Substitutions in a minibinder against a bacterial MerR regulator

The target is a bacterial DNA-binding transcriptional regulator of the MerR family. Its binding site is mostly helical, mixing hydrophobic and charged side chains with a few loop residues.

Target sequence: MPWSTREIADLAGTTLNTVRHYHRIGLLEEPERTTNGYKQYQVRHLVRLLQIRRLRDLGVPLEQIERADGSGDGASAALRSIDADLGTTIERLQRNHAEIKAILAGSSPSEVHAEKTNR

The starting binder has 72 residues and three helices: MTKEERKKRKRVRKAYKELKPYIKKWFKRNGISKKARKKLEKALKEYIKEAEKEGIFDYTEAQLKLLAKLLQ

Predicted starting complex, target first:
């Protein structure tokens, strides 16, 4: 059964204005219309709305959400890329954290950094 | 309905059964109302019923599995 704009917004747990905004910026595909001009949203639109919401909750930049458009492997590939970037950031922050702890303890960090080896 | 179609229908129904607990957990974690969750479950049941009527099993199974991944 196709859904109205109000119905799909309710189903996705979002607002009419949010759905309209996503259309305006190209994040959500325009649905087919009835002969009377009413929008007919399908499950694929609901999947996309939930995908957008999930990615937004994870802090994904809007541009990357646009590139993750599509069902199946496209969305998974985008998430894997984001996960890899987060992993790199976490590793860097863990090294920074360890360095600060070593400074507070009066020890040198165990980083491999040429600047600590003087010739 | 053919024997092959009955097998595909079972796969779609299995995909939905596996999706359901993720819907509940995701909606609870994100503070989404029970009313909205019930509407989604109803809509997914209607989606599956329509897919069975039209014989569109592989695509429907894929969509339900994608939803499960997105809601994890």
């Amino acid at each position: 059964m196709p859904w109205s704009t109000r119905e799909i917004a309710d189903l996705a747990g979002t607002t009419l204005n949010t759905v309209r905004h996503y259309h305006r910026i190209g994040l959500l595909e325009e649905p087919e219309r009835t002969t009377n001009g009413y929008k007919q949203y399908q499950v694929r639109h609901l999947v996309r709305l939930l995908q957008i919401r999930r990615l937004r909750d994870l802090g994904v930049p809007l541009e990357q959400i646009e590139r993750a458009d599509g069902s199946g492997d496209g969305a998974s590939a985008a998430l894997r890329s984001i996960d890899a970037d987060l992993g790199t950031t976490i590793e860097r922050l863990q090294r920074n954290h360890a360095e600060i702890k070593a400074i507070l303890a009066g020890s040198s960090p165990s980083e491999v950094h040429a600047e600590k080896t003087n010739r | 309905m053919t024997k092959e179609e009955r097998k595909k229908r079972k796969r779609v129904r299995k995909a939905y059964k596996e999706l359901k607990p993720y819907i509940k957990k995701w909606f609870k974690r994100n503070g989404i109302s029970k009313k909205a969750r019930k509407k989604l479950e109803k809509a997914l049941k209607e989606y599956i019923k329509e897919a069975e009527k039209e014989g569109i099993f592989d695509y429907t199974e894929a969509q339900l599995k994608l939803l499960a991944k997105l809601l994890q």

All structures and binding effects described here are inferred by computation, with none observed in an experiment. Each variant is built on, and compared with, the best design so far, which I call the current lead.

1. L70A shortens a leucine in the binder's third helix that rests against target Gln51 and makes a backbone hydrogen bond to Arg54. Predicted affinity is lower, and the variant cannot be placed reliably on the target. Alanine keeps the backbone groups, so the missing side-chain bulk is the likely cause.

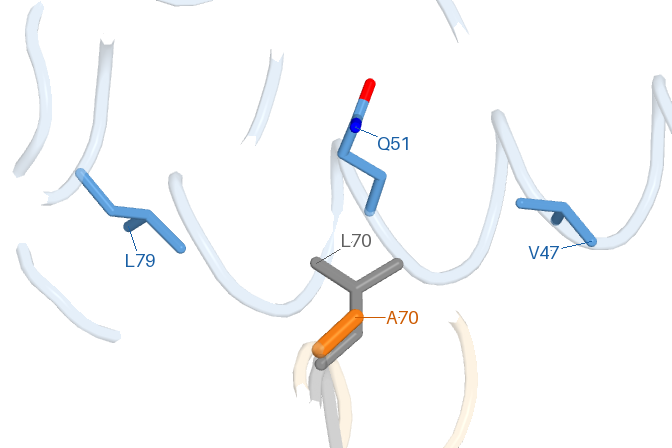
L70A laid onto the earlier design's pose, with the old side chain gray, the new one orange, and target Val47, Gln51 and Leu79 blue. In every panel, a dashed line is a polar contact in that particular model; a bond that most other predictions lack is treated as absent in the text.

2. L40F puts an aromatic ring in the second helix, where binder Leu40 touches target Leu46. Predicted affinity is essentially unchanged, so the starting design remains the current lead. Phe40 reaches target Leu11 as well as Leu46, and binder Leu70 picks up target Val47. There seems to be room for a ring, though the added contacts bring no clear benefit.

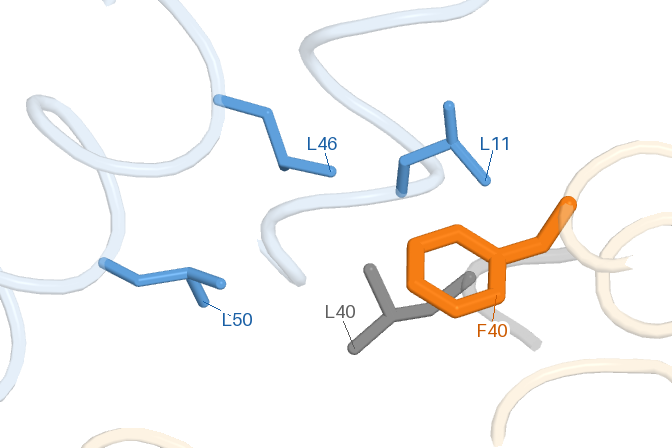
L40F with target Leu11, Leu46 and Leu50.

3. L70N replaces the binder leucine beside target Gln51 and Arg54 with a polar residue of similar size. The result is lower predicted affinity and an uncertain binding mode. Since neither alanine nor asparagine substitutes for leucine, the position probably needs a sizeable nonpolar surface.

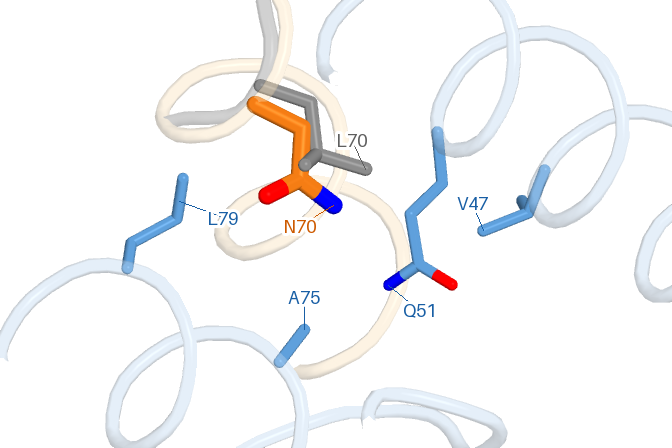
L70N laid onto the earlier design's pose, near target Val47, Gln51, Ala75 and Leu79.

4. L67N introduces an amide one helical turn earlier, where binder Leu67 lies against target Val47. Predicted affinity is lower, with no dependable model of the complex. A valine side chain offers no hydrogen-bonding partner, so asparagine would plausibly give up water and get little in return.

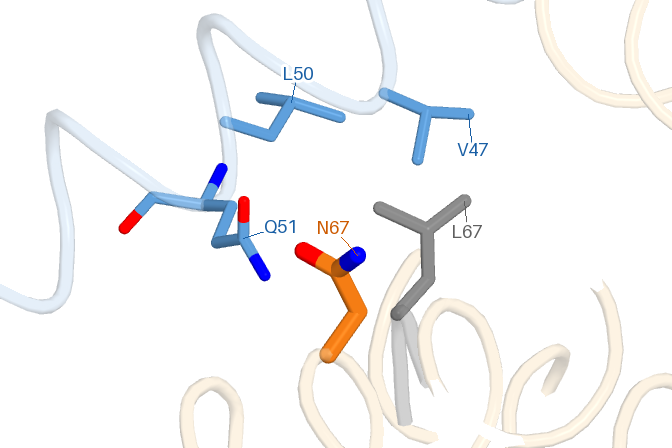
L67N with target Val47, Leu50 and Gln51.

5. Q63N trims a methylene from a third-helix glutamine that only grazes target Val47. Predicted affinity holds about level, and the substitution is not kept. Asn63 grazes the same valine, while binder Lys39 gains contact with target Glu7 and binder Leu70 with Val47. So slight a contact apparently tolerates either amide.

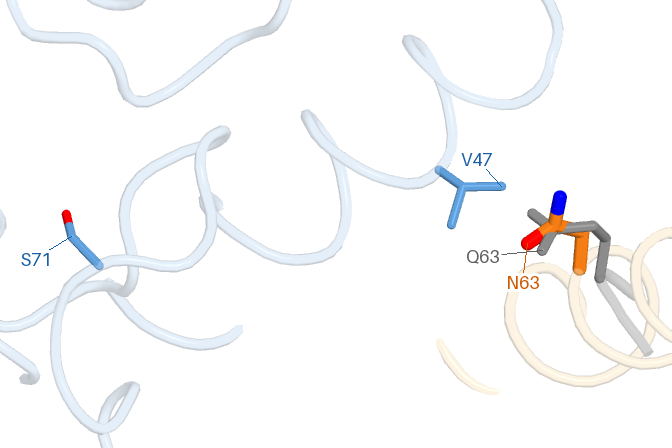
Q63N with target Val47 and Ser71.

6. A36S, L40F and K45D all alter the binder's second helix. Ala36 brushes target Asp10 and Leu11, Leu40 touches Leu46, and Lys45 has no persistent partner on the target. Together they give higher predicted affinity, and this variant becomes the current lead. Phe40 now meets target Trp3 and Leu46, Ser36 brushes Leu11, and Asp45 stays out of the interface. Elsewhere, binder Lys39 reaches target Met1, binder Tyr47 reaches Arg44, and binder Gln63 gains a backbone hydrogen bond to Gln51. Aromatic packing against Trp3 is a tempting explanation, but L40F alone made no clear difference, so the credit belongs to the set.

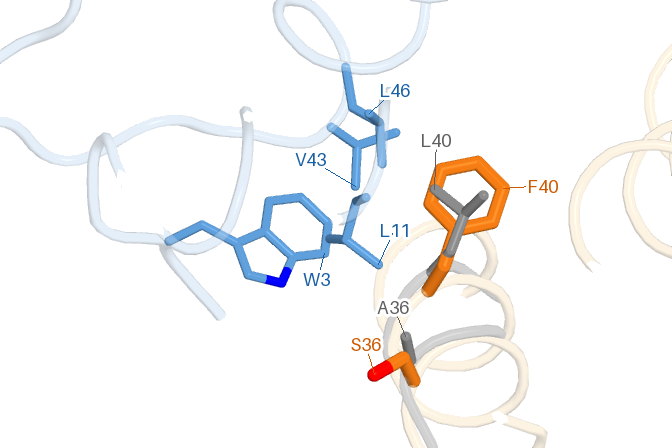
L40F and A36S, with the old binder laid onto the new pose, near target Trp3, Leu11, Val43 and Leu46.

7. Y47F, L66V and L70F reshape three binder contacts. In the current lead, Tyr47 touches target Val43 and Arg44, and Leu66 touches Gln51, Gly70 and Ala75. Leu70 lies against Gln51, Arg54 and Leu55, retaining its backbone hydrogen bond. Predicted affinity is much lower, and no trustworthy binding mode emerges. The lost hydroxyl, the β-branched valine in a helix and the bulkier ring are all possible causes that this variant cannot separate.

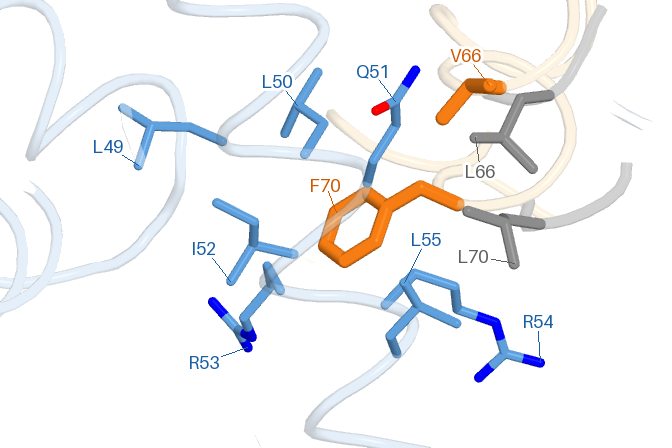
L70F and L66V laid onto the earlier design's pose, near target Leu50, Gln51, Arg54 and Leu55.

8. Y59F removes the hydroxyl from a tyrosine in the loop before the binder's third helix, a residue with no lasting target contact. Predicted affinity is higher, and Phe59 is carried forward. Its ring settles against target Arg44, Val47 and Arg48. Binder Ile23 also gains target Leu50 and binder Asp58 gains Arg44, while binder Tyr47 loses Arg44 and binder Gln63 loses its hydrogen bonds to Gln51. Without a hydroxyl to keep solvated, the ring can probably bury itself more easily against the valine and the arginines' aliphatic stems.

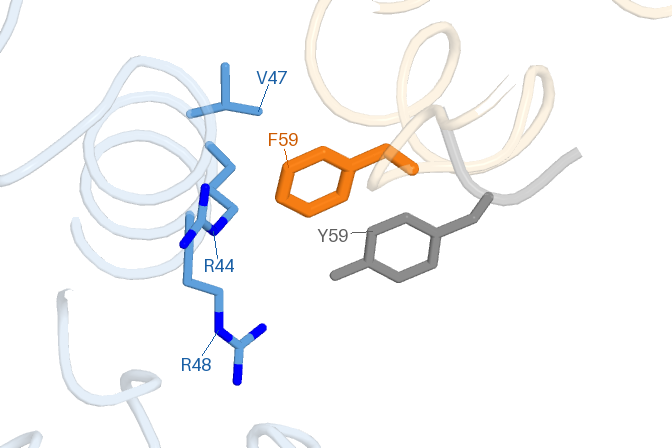
Y59F with target Arg44, Val47 and Arg48.

9. W26I shrinks a first-helix tryptophan that spans target Ala12, Leu50 and Arg53. Predicted affinity barely moves, and the current lead keeps Trp26. Ile26 has no regular contact with the target. Binder Gln63 gains target Gly70, and binder Leu70 stops packing against Arg54. The tryptophan seems to contribute less than its broad footprint suggests.

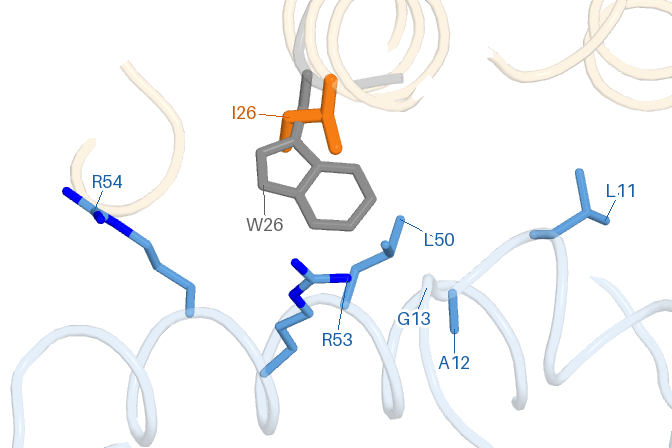
W26I with target Ala12, Leu50, Arg53 and nearby residues.

10. Y47A strips the ring from the binder's second-helix tyrosine, which rests on target Val43. Much lower predicted affinity follows, and the binder's placement becomes unreliable. That is a large effect for a modest contact. The tyrosine may also help hold the binder's helices in position, though the contacts cannot establish this.

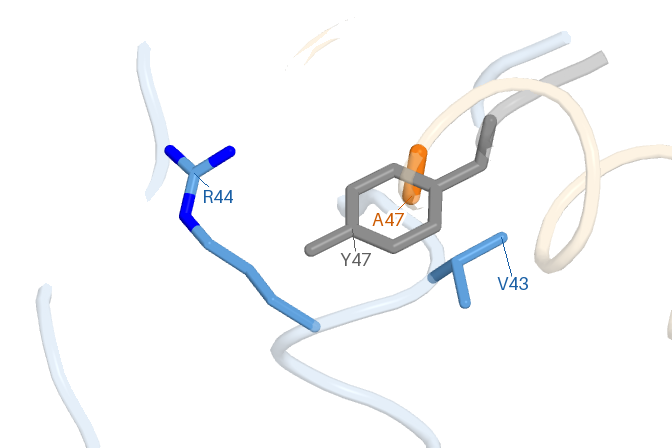
Y47A laid onto the earlier design's pose, beside target Val43 and Arg44.

11. W26E, F27Y and K39V come as a set. Binder Trp26 touches target Ala12, Leu50 and Arg53, and binder Phe27 touches Leu11. Binder Lys39 lies along Met1 and Trp3 and forms a salt bridge with Glu7. Predicted affinity is far lower, without a credible model of the complex. Valine cannot make the salt bridge, and the other substitutions bring polar groups toward hydrophobic residues. Any of these could matter, although W26I suggests that losing the tryptophan ring is not enough to explain it.

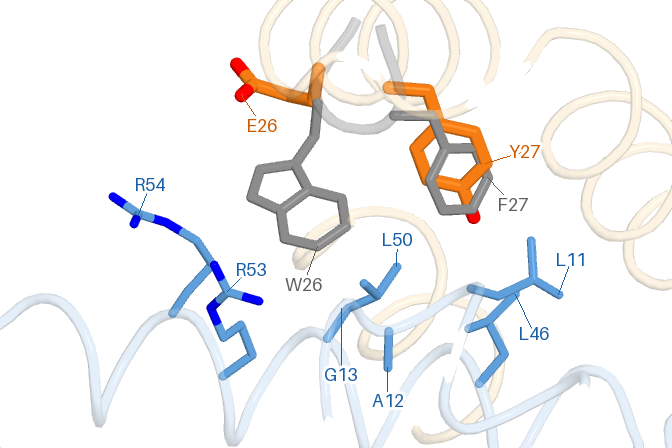
W26E and F27Y laid onto the earlier design's pose, near target Leu11, Ala12, Leu50 and Arg53.

12. L44F, Y47A and D58L alter the binder's second helix and the loop after it. Leu44 skims target Val43, Tyr47 rests on that valine, and Asp58 touches target Arg44. This combination has lower predicted affinity than the current lead. Phe44 and Ala47 both contact Val43, and Leu58 stays against Arg44. The decline is milder than with Y47A alone, so the other substitutions may partly compensate, perhaps with Phe44 filling space the tyrosine leaves.

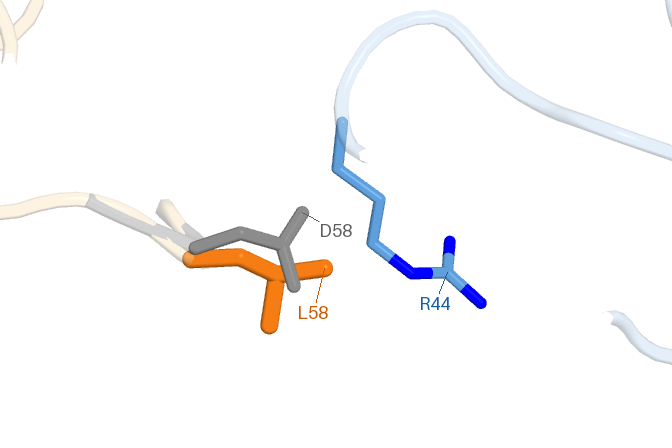
D58L beside target Arg44.

13. L44H places a polar ring at the binder position that just skims target Val43. Predicted affinity comes out higher, making this the current lead. His44 itself still only skims the valine. The new contacts are farther away: binder Phe59 with target Gln51, binder Gln63 with Gly70, and binder Leu66 with Asp69. The binder may seat a little differently, but the histidine's own contacts do not explain the gain.

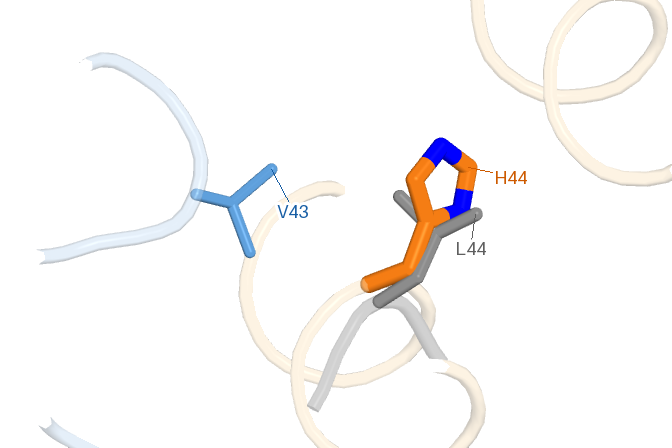
L44H beside target Val43.

14. I32K, Y47K and L70M replace three hydrophobic binder residues. Ile32, in the loop after the first helix, touches target Leu11, and Tyr47 touches Val43. Leu70 contacts Arg54 and Leu55 and keeps its backbone hydrogen bond to Arg54. Predicted affinity is far lower, and the binding mode is unresolved. Lysines next to leucine and valine are a likely liability, and methionine is more flexible than leucine, but none can be blamed individually.

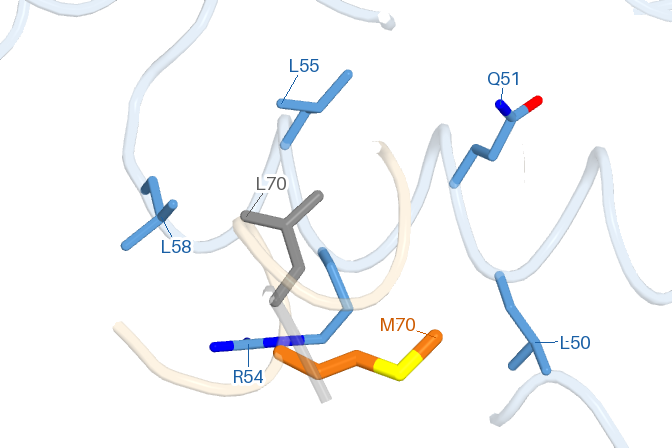
L70M laid onto the earlier design's pose, near target Gln51, Arg54, Leu55 and Leu58.

15. L64K puts a positive charge in the binder's third helix, where Leu64 has only glancing contact with target Val47. With this substitution, predicted affinity is much lower and no convincing placement is found. The small lost contact hardly accounts for that. Repulsion from nearby target Arg44 and Arg48 is one possibility, and disturbed packing within the binder is another.

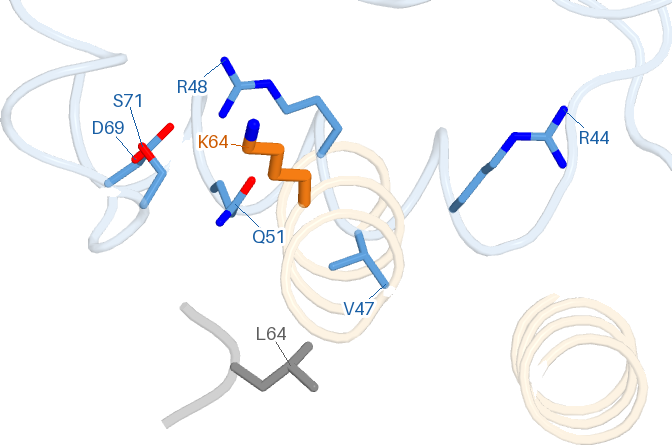
L64K laid onto the earlier design's pose, near target Arg44, Val47, Arg48 and Gln51.

16. K39W, Y47V and Q63L touch separate parts of the interface. Binder Lys39 lies along target Met1 and Trp3, hydrogen bonds to the Pro2 backbone and pairs with Glu7. Binder Tyr47 rests on Val43, and binder Gln63 meets Gly70 and Ser71. The variant shows much lower predicted affinity and no reliable binding mode. Tryptophan cannot replace the lysine's charge, and valine removes the ring at position 47. Either could be costly, and Q63L may contribute too.

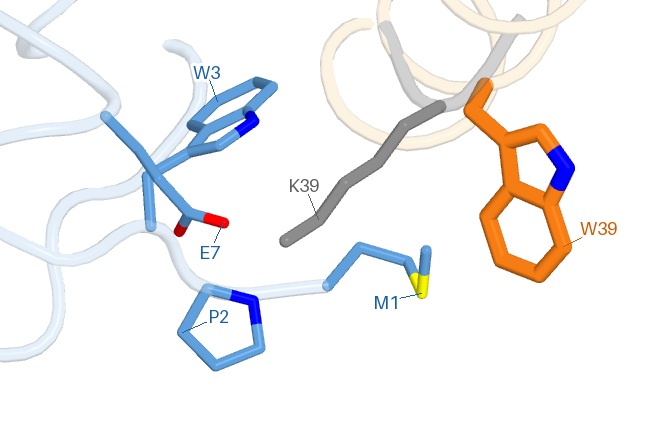
K39W laid onto the earlier design's pose, beside target Met1, Pro2, Trp3 and Glu7.

The best design overall is variant 13, which carries A36S, L40F, L44H, K45D and Y59F. Its predicted affinity is much higher than the starting design's, and its interface is modelled with confidence.

Final sequence: MTKEERKKRKRVRKAYKELKPYIKKWFKRNGISKKSRKKFEKAHDEYIKEAEKEGIFDFTEAQLKLLAKLLQ

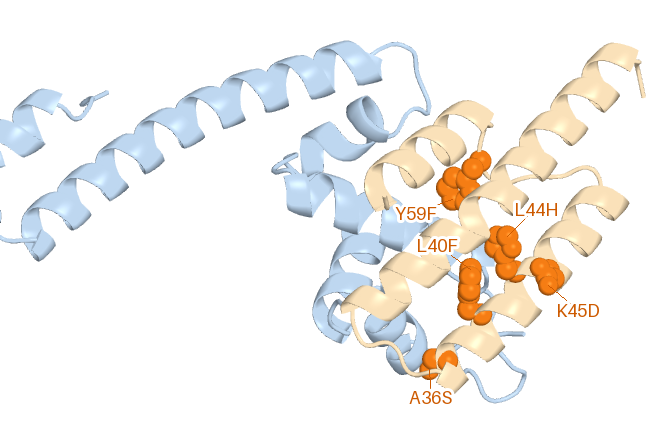
The whole final complex, with the target pale blue, the binder pale orange and side chains that differ from the start as orange spheres.

For this target, the predictions favor hydrophobic coverage along the helix running from Val43 to Leu55. On the binder, that means Tyr47 against target Val43, Phe59 against Arg44, Val47, Arg48 and Gln51, Leu67 against Leu50 and Gln51, and Leu70 against Arg54 and Leu55. Each has support from a single substitution, as do leucine at position 64 and histidine at 44, although those two make little direct contact.

Near the target's N-terminus, the favored design sets binder Phe40 against Trp3 and Leu46, covers Leu11 with binder Phe27 and Ile32, and pairs binder Lys39 with Glu7. The evidence here is weaker: Phe40 helps, if at all, only alongside Ser36 and Asp45, and the other three are changed only in combinations. Binder position 26 accepts isoleucine, and position 63 accepts asparagine in the starting design.

The predictions argue against shrinking binder Tyr47 or Leu70, putting asparagine at 67 or 70, adding a hydroxyl to the ring at 59, or placing lysine at 64 near the target's arginines.